# Mutating a helical minibinder against UPF0102 protein UX68_C0028G0016

The binder covers a surface made of a target helix, a neighbouring strand and the loop at the chain's C-terminal end, where hydrophobic side chains lie among charged ones. The target is UPF0102 protein UX68_C0028G0016 from the Parcubacteria group, or possibly one domain of it.

Target sequence: MGRRELGNLGECMAREYLERHGYEVLGQNVRLGKHDEIDLIVRQDRVTVFVEVKTRTSDLFGPPEESITRRKRQSIERAIVTYVRRHPEVKQVRFDVVAVFLPPDGTRTLKHFRAVGGSLAFL

Starting binder: PPDYRIIVLRLFLVFNFAKGEGKEDLKAALKRMDKVKDEIEKNAPDNVKEVFRSLRRKVKKAIKEQ

Predicted complex (target, then binder):
């Protein structure tokens, strides 16, 4: 399975997980400007949740501590701002990470990191 | 007229990503907050002022804890 297909599987698993846990999916692979994209936008109650999906298949040097690069963080920031600007009904926002581990042995694990950096309720 | 919601949202996002980077990024976030502080305190709705003040306190606390 190629890298793109694994990424697509990881996003599918993340979407399915969130739906099963009561999130409403508002969009997938949402373009918010020329160069900015959010993997999943979901809602739980009154909170709009912006989700980055991280998929990995190899543990050659142990679990890598994967951080979002500065450039990717800035892209995510711009995308969230663009979305909120276009959606004045959005009053609470949160940023989540869903990590999907798909090793070659066929096991599949998923971890949902909620409110990375906190949530904002004032909009 | 400025969209104060968007201004504070940007500051929130900058702070949340800066928490993982360290003291210099936190200081830069505080500098950005201070550039807009007078405008927010003078003109923003009360709920936005309250969020800005709370966020600014959190940034200053995070700097001291580094």
């Amino acid at each position: 399975m190629g890298r793109r297909e694994l990424g697509n599987l990881g996003e599918c698993m993340a979407r399915e997980y969130l739906e099963r846990h009561g999130y409403e999916v508002l969009g997938q692979n949402v373009r918010l400007g020329k160069h900015d994209e959010i993997d999943l936008i979901v809602r739980q109650d009154r909170v709009t949740v912006f989700v980055e999906v991280k998929t990995r298949t190899s543990d050659l040097f142990g679990p890598p501590e994967e951080s979002i690069t500065r450039r990717k963080r800035q892209s995510i920031e711009r995308a969230i701002v663009t979305y909120v600007r276009r959606h004045p009904e959005v009053k609470q926002v949160r940023f989540d990470v869903v990590a999907v581990f798909l090793p070659p042995d066929g096991t599949r694990t998923l971890k949902h990191f909620r409110a990375v950096g906190g949530s904002l309720a004032f909009l | 007229p400025p969209d104060y919601r968007i201004i504070v949202l940007r500051l929130f996002l900058v702070f949340n990503f800066a928490k993982g980077e360290g003291k210099e990024d936190l200081k830069a976030a505080l500098k950005r907050m201070d550039k807009v502080k007078d405008e927010i305190e003078k003109n923003a709705p009360d709920n936005v002022k309250e969020v800005f003040r709370s966020l600014r306190r959190k940034v200053k606390k995070a700097i001291k804890e580094q």

The 66-residue binder makes most of its contacts through helix 1, with others from helix 3. All structures and outcomes here are computed rather than measured, with each effect judged at the predicted interface. Every mutation is in the binder, and each mutant is made from the running best, initially the starting design.

## L9A and N16Q

Judged against the running best, L9A with N16Q confers greatly diminished predicted binding. Binder L9 rests against target V81, V84 and L120, while binder N16 hydrogen-bonds to the backbone of target G117. The mutant cannot be placed reliably on the target. Alanine probably leaves hydrophobic space unfilled, but the two mutations cannot be separated.

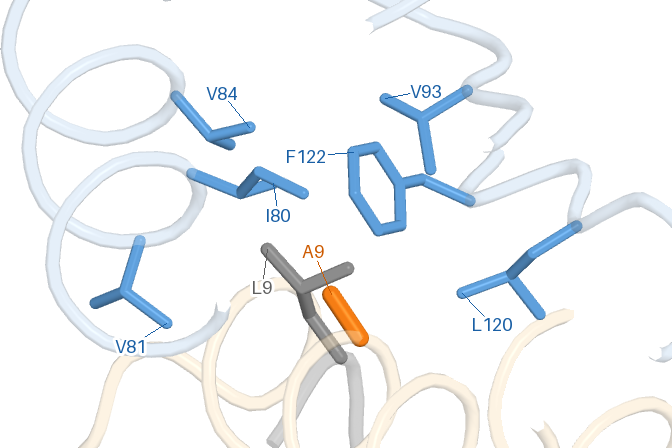
L9A near target V81, V84 and L120, with the old side chain gray, the new one orange and target residues blue. Here and below, any dashes link polar atoms that lie close in one sampled model; the text follows the consensus of the predictions, so the two can differ.

## R10F

The R10F mutant is thought to leave the binder less able to bind. Binder R10 lies against target V81, close to the like charge of target R85. Phenylalanine removes that charge but finds no lasting contact, although binder R5 gains a hydrogen bond to the backbone of target V90. Relieving a possible repulsion appears not to be enough.

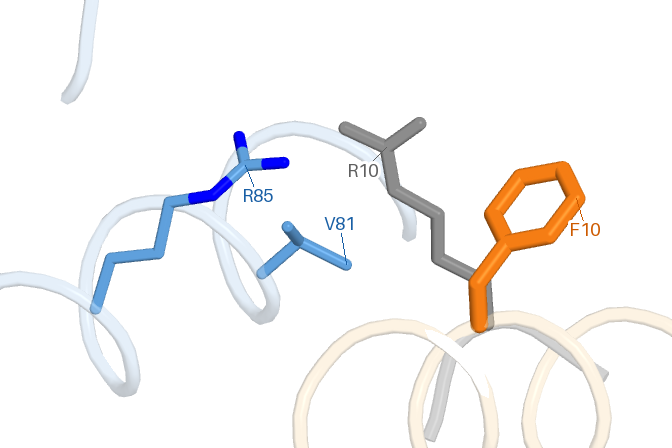
R10F beside target V81 and R85.

## R10Y

The computed verdict on R10Y is inconsequential. Tyrosine also gives up the contact with target V81, while binder N16 and N47 gain hydrogen bonds to the backbones of target V116 and L123, respectively. These may compensate, though the contacts do not show why the two aromatics differ. The starting design remains the running best.

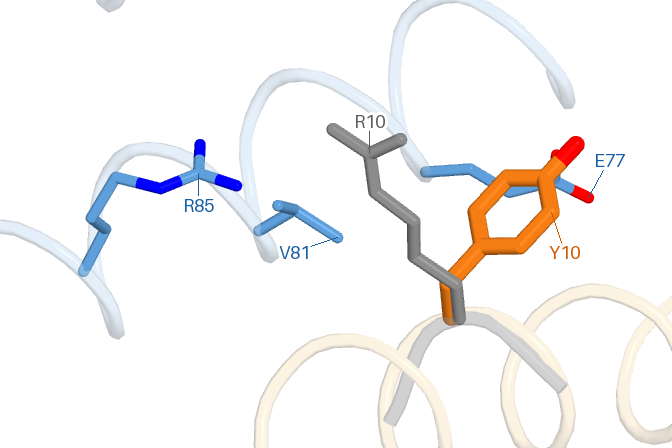
R10Y with target E77, V81 and R85.

## R5L

The predicted affinity class for R5L is severely compromised. Binder R5 lies against target F122 and L123 at the end of the chain, and with leucine no dependable binding arrangement emerges. Despite those hydrophobic partners, the site may need arginine's reach or polar tip.

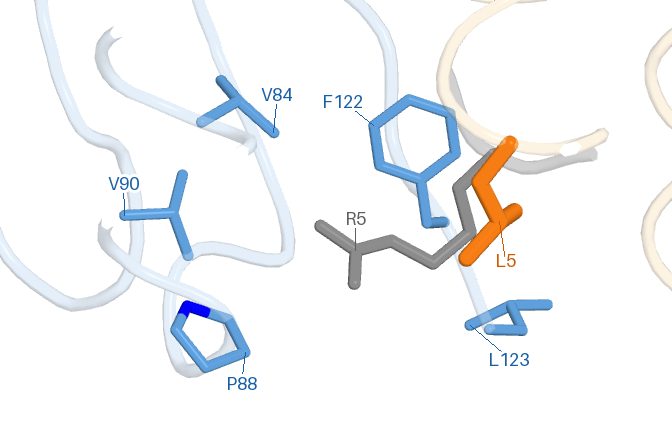
R5L among target V84, V90, F122 and L123.

## F12W and V51A

With F12W and V51A, the binder likely ranks above the running best. Binder F12 covers target G118, S119 and L120; tryptophan keeps the latter two and reaches the strand at target V93 and R94. On helix 3, V51 presses against target F122, whereas alanine only grazes target L120, A121 and F122. The larger ring plausibly helps by bridging loop and strand, but neither mutation is tested alone. Both are carried forward.

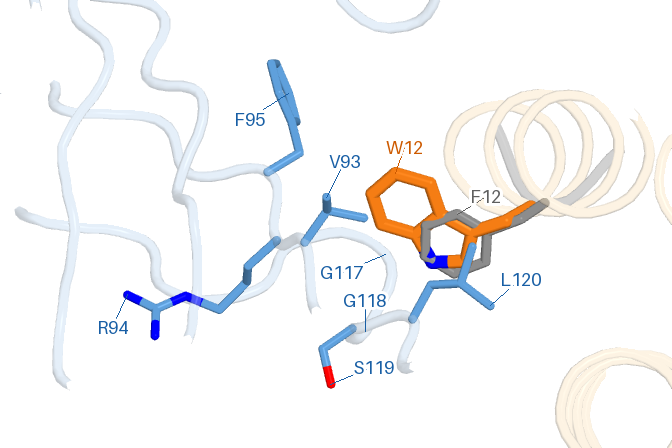
F12W with target V93, R94, F95 and the G117 to L120 stretch.

## P1M and I6N

Following P1M and I6N, predicted binding is sharply reduced. Binder position 1, in a loop, has no persistent contact with either side chain. Binder I6 leans on target R85, while asparagine merely brushes target V81. New contacts from binder R5 and W12 do not offset the change. Lost nonpolar packing at position 6 is a plausible cause, though the pairing leaves this open.

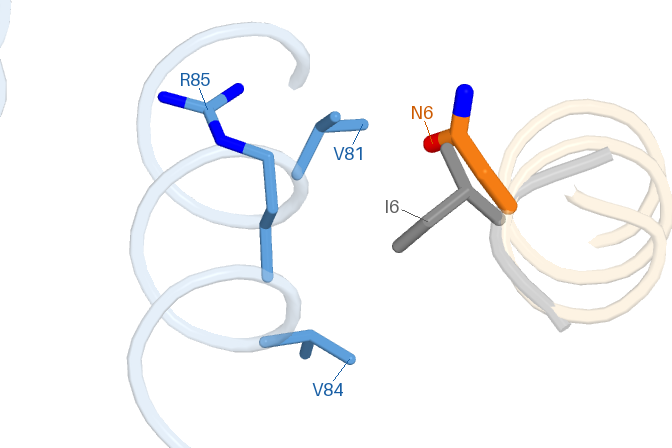
I6N facing target V81, V84 and R85.

## R10F with W12 and A51 in place

Judged against the running best, R10F now confers greatly diminished predicted binding. Arginine's contact with target V81 gives way to a glancing touch on target E77. Phenylalanine thus fares poorly in both backgrounds, but since tyrosine loses V81 without penalty, that contact cannot be the whole explanation.

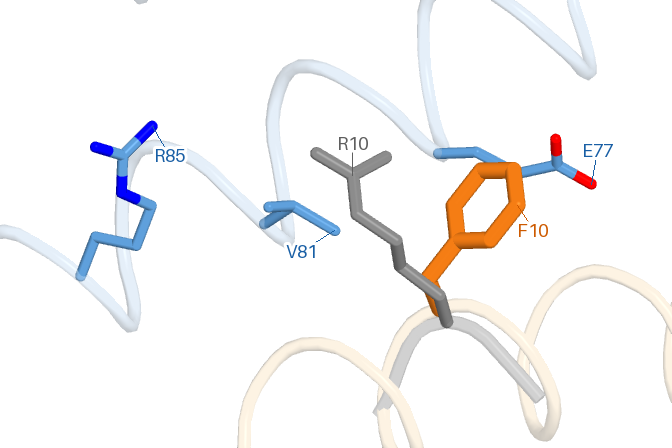
R10F near target E77, V81 and R85.

## L9D

The L9D mutant is thought to be far less able to bind. In the running best, binder L9 nestles against target I80, V81 and V84, and with aspartate the complex has no convincing geometry. Burying a short, charged side chain against this hydrophobic face is probably costly. Together with the earlier alanine mutant, this suggests a need for nonpolar bulk.

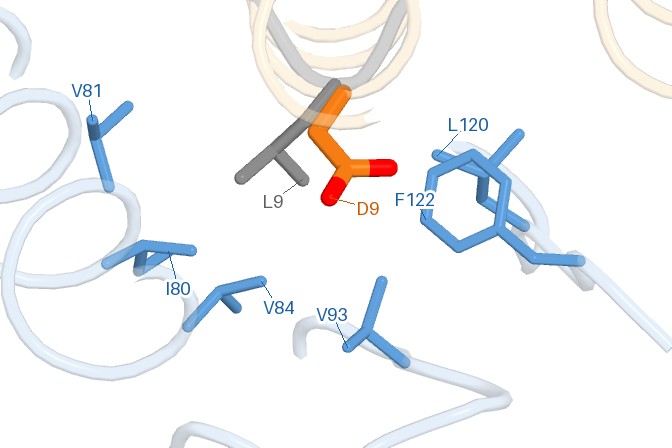
L9D laid onto the earlier design's pose, among target I80, V81, V84 and L120.

## I6S

The computed verdict on I6S is strongly detrimental. Serine replaces isoleucine's packing against target R85 with a hydrogen bond, and binder D3 gains a salt bridge to the same arginine. Binder R5 and N47 also add contacts. As with asparagine, a polar side chain seems a poor substitute here, perhaps because exposed polar bonds compete with water while isoleucine buries nonpolar surface.

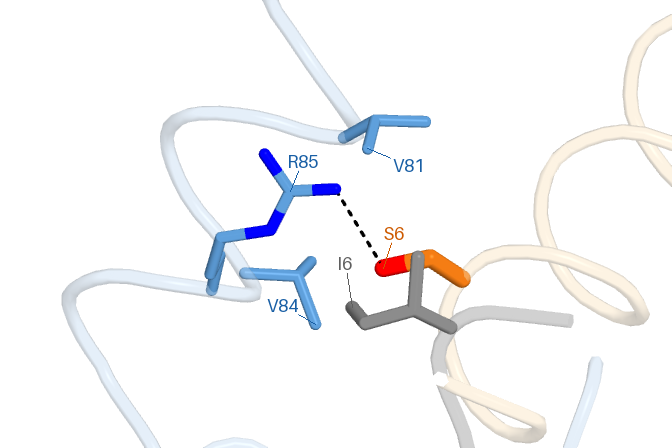
I6S alongside target V81, V84 and R85.

## L13K

The predicted affinity class for L13K is severely compromised. Binder L13 touches target E77 and I80; lysine keeps only E77, without forming a salt bridge. Binder R10, W12 and F17 lose contact with target V81, R94 and R73, respectively, although binder E21 gains a salt bridge to target R70. A charge in the middle of this hydrophobic face seems to unsettle the whole helix's fit.

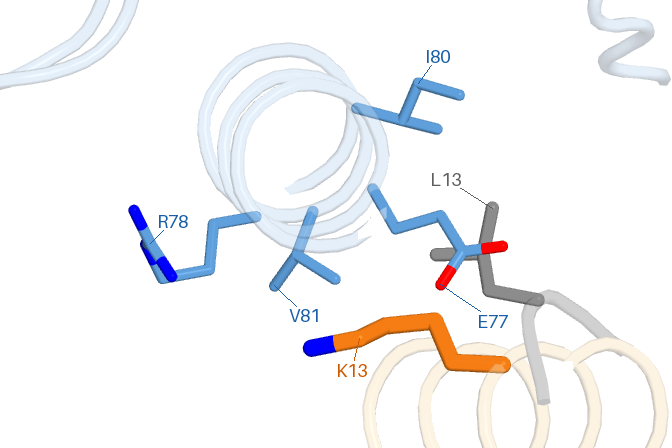
L13K with target E77, R78, I80 and V81.

## R10L and N16H

With R10L and N16H, the binder likely ranks far below the running best. Leucine loses the contact with target V81 and makes no stable replacement. Histidine retains asparagine's contact with target G117, hydrogen-bonds to its backbone and reaches target V116. Those gains do not rescue the pair, and neither mutation can be singled out.

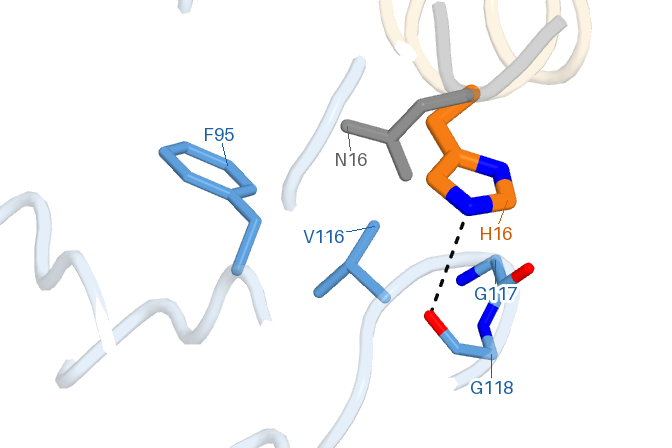
N16H near target F95, V116, G117 and G118.

## E21Q

Following E21Q, predicted binding is enhanced. Binder E21 forms a salt bridge with target R73, whereas glutamine just skims target E65. Elsewhere, binder W12 gains contact with target F95. Removing a negative charge near target E65 and E66 may be worth more than the salt bridge, or the helix may simply seat better. Q21 joins the running best.

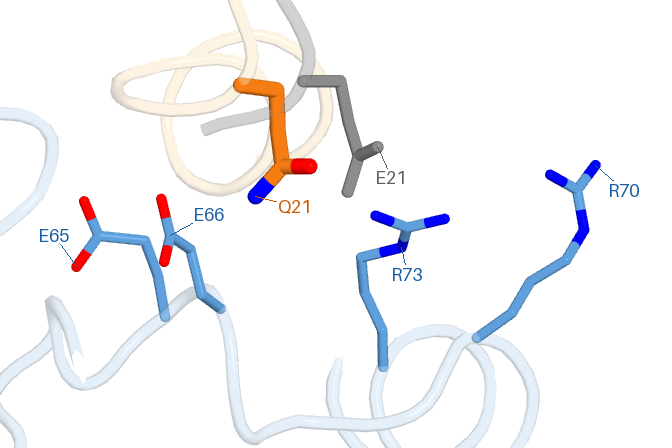
E21Q among target E65, E66, R70 and R73.

## A51Q

Judged against the running best, A51Q confers diminished predicted binding. Binder A51 now sits against target F122. Glutamine instead contacts target A121 and hydrogen-bonds to its backbone, while binder N47 loses its hold on target F122 and binder V8 leaves target L120. Binder F17 gains target I76, but the longer side chain probably crowds the terminal loop, which both alanine and valine accommodate.

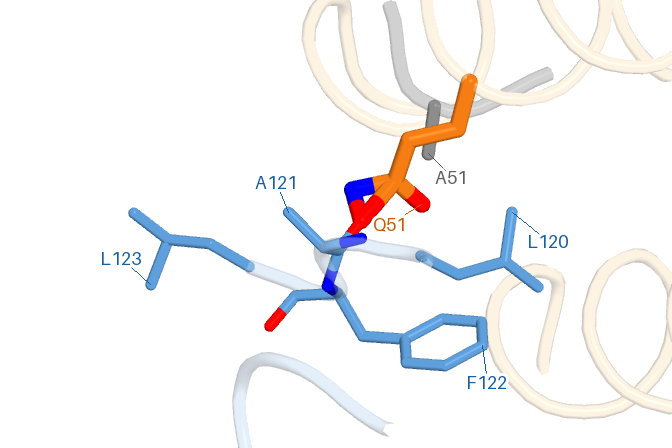
A51Q beside target L120, A121, F122 and L123.

## F17W

The F17W mutant is thought to be less able to bind. Tryptophan keeps phenylalanine's contacts with target R73, E77 and F95 and adds a hydrogen bond to E77. However, binder V8, W12 and L13 lose target L120, F95 and I80, respectively. The bigger ring may shift helix 1, costing more than it gains locally or through a new bond from binder R5 to the backbone of target V84.

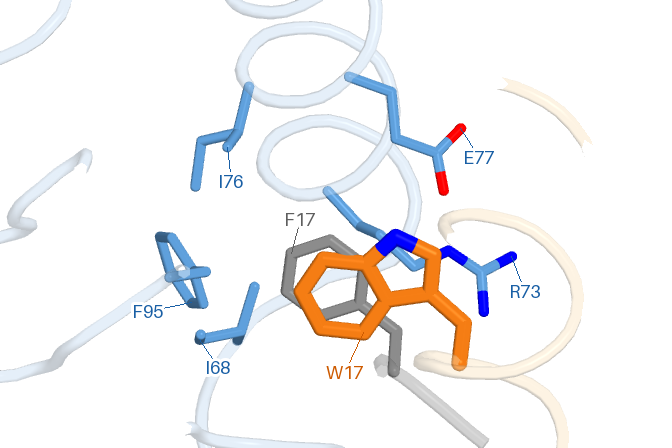
F17W with target R73, I76, E77 and F95.

## V8A and K19P

The computed verdict on V8A with K19P is strongly detrimental. Binder V8 contacts target L120 and F122, while alanine scarcely reaches L120. Binder K19 grazes target E65, V116 and G117, but proline meets target R73. Amid the rearrangement, binder W12, N47 and K58 lose contacts with target F95, F122 and S119, respectively. Proline could distort helix 1 and alanine could weaken packing; their shares are unknown.

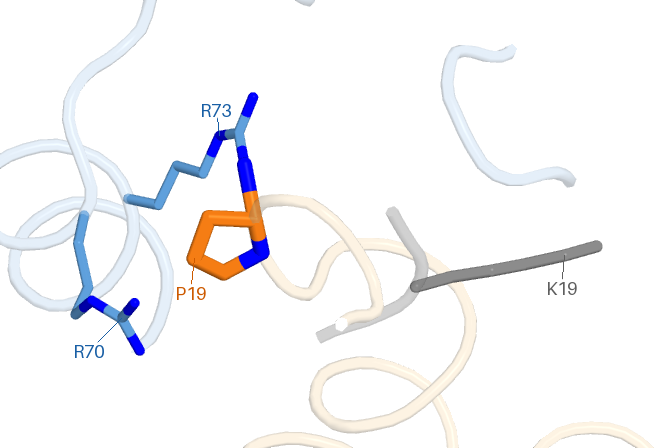
K19P near target R70 and R73, with the old binder laid onto the new pose.

## N16V

The predicted affinity class for N16V is improved. Binder N16 touches target F95 and G117 and hydrogen-bonds to the G117 backbone. Valine gives up that bond and fits against target F95 and V116, while binder R5 gains target L123 and binder F17 gains target I76. A compact nonpolar side chain seems to suit these hydrophobic neighbours better than an amide. V16 is carried forward.

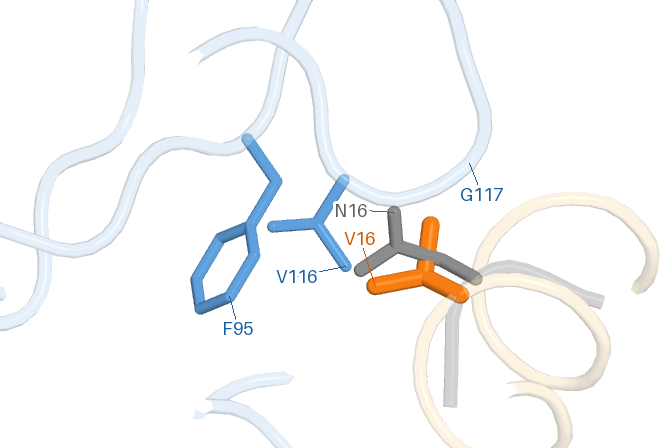
N16V against target F95, V116 and G117.

## G20A

With G20A, the binder likely ranks below the running best. The backbone of binder G20 hydrogen-bonds to target E65; alanine replaces that bond with packing against target E65 and E66. Although alanine generally favors a helix, its methyl group may block the close approach that the bond needs.

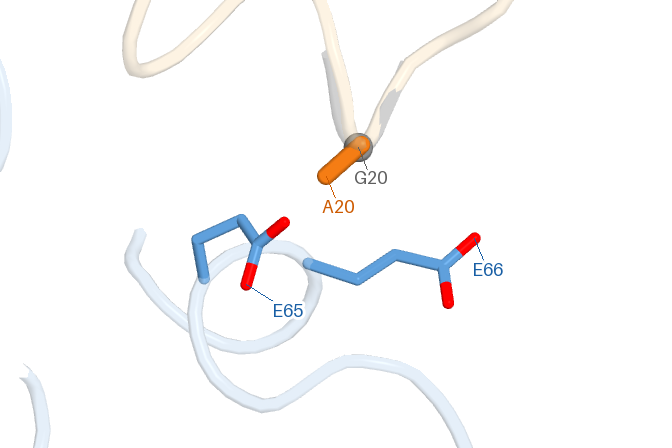
G20A beside target E65 and E66.

## The resulting design

The overall best carries F12W, N16V, E21Q and V51A. It is predicted to bind far better than the start, with a confidently modelled interface.

Final binder: PPDYRIIVLRLWLVFVFAKGQGKEDLKAALKRMDKVKDEIEKNAPDNVKEAFRSLRRKVKKAIKEQ

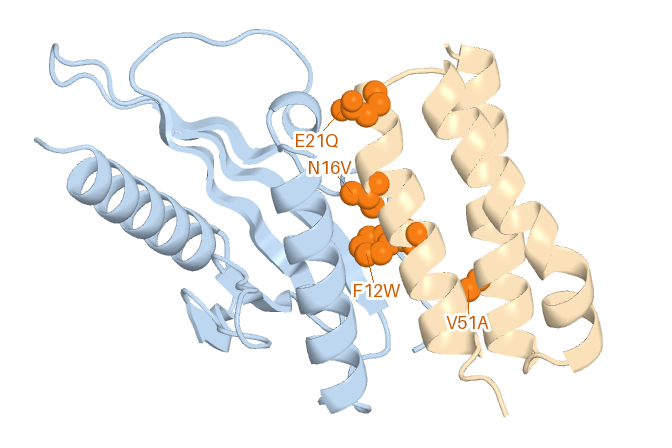
The whole final complex, with the target pale blue, the binder pale orange and side chains that differ from the start as orange spheres.

## What this target wants from a binder

The predictions favor a continuous nonpolar face on helix 1. Binder I6 meets target R85, L9 covers target I80, V81 and V84, and L13 meets target E77 and I80. Every mutant with a smaller, polar or charged residue at these positions fares much worse. Further along, the predictions favor valine at binder position 16, against target F95 and V116, and phenylalanine over tryptophan at 17. Binder W12 spans the target's strand and terminal loop, though its benefit is seen only together with A51.

Around the edges, the predictions favor arginine at binder position 5, glycine at 20, neutral glutamine at 21 and a small side chain at 51, leaving binder N47 free to bond to the backbone of target F122. Position 10 accepts arginine or, in the starting background, tyrosine, but not phenylalanine. Shrinking binder V8 and putting proline in helix 1 are best treated with caution, although they are tested only together.

Above all, the predictions argue against trading packing for an extra polar bond. New hydrogen bonds at binder positions 6, 17 and 51 accompany weaker predicted binding, while giving up polar bonds at 16 and 21 accompanies new packing and stronger predicted binding.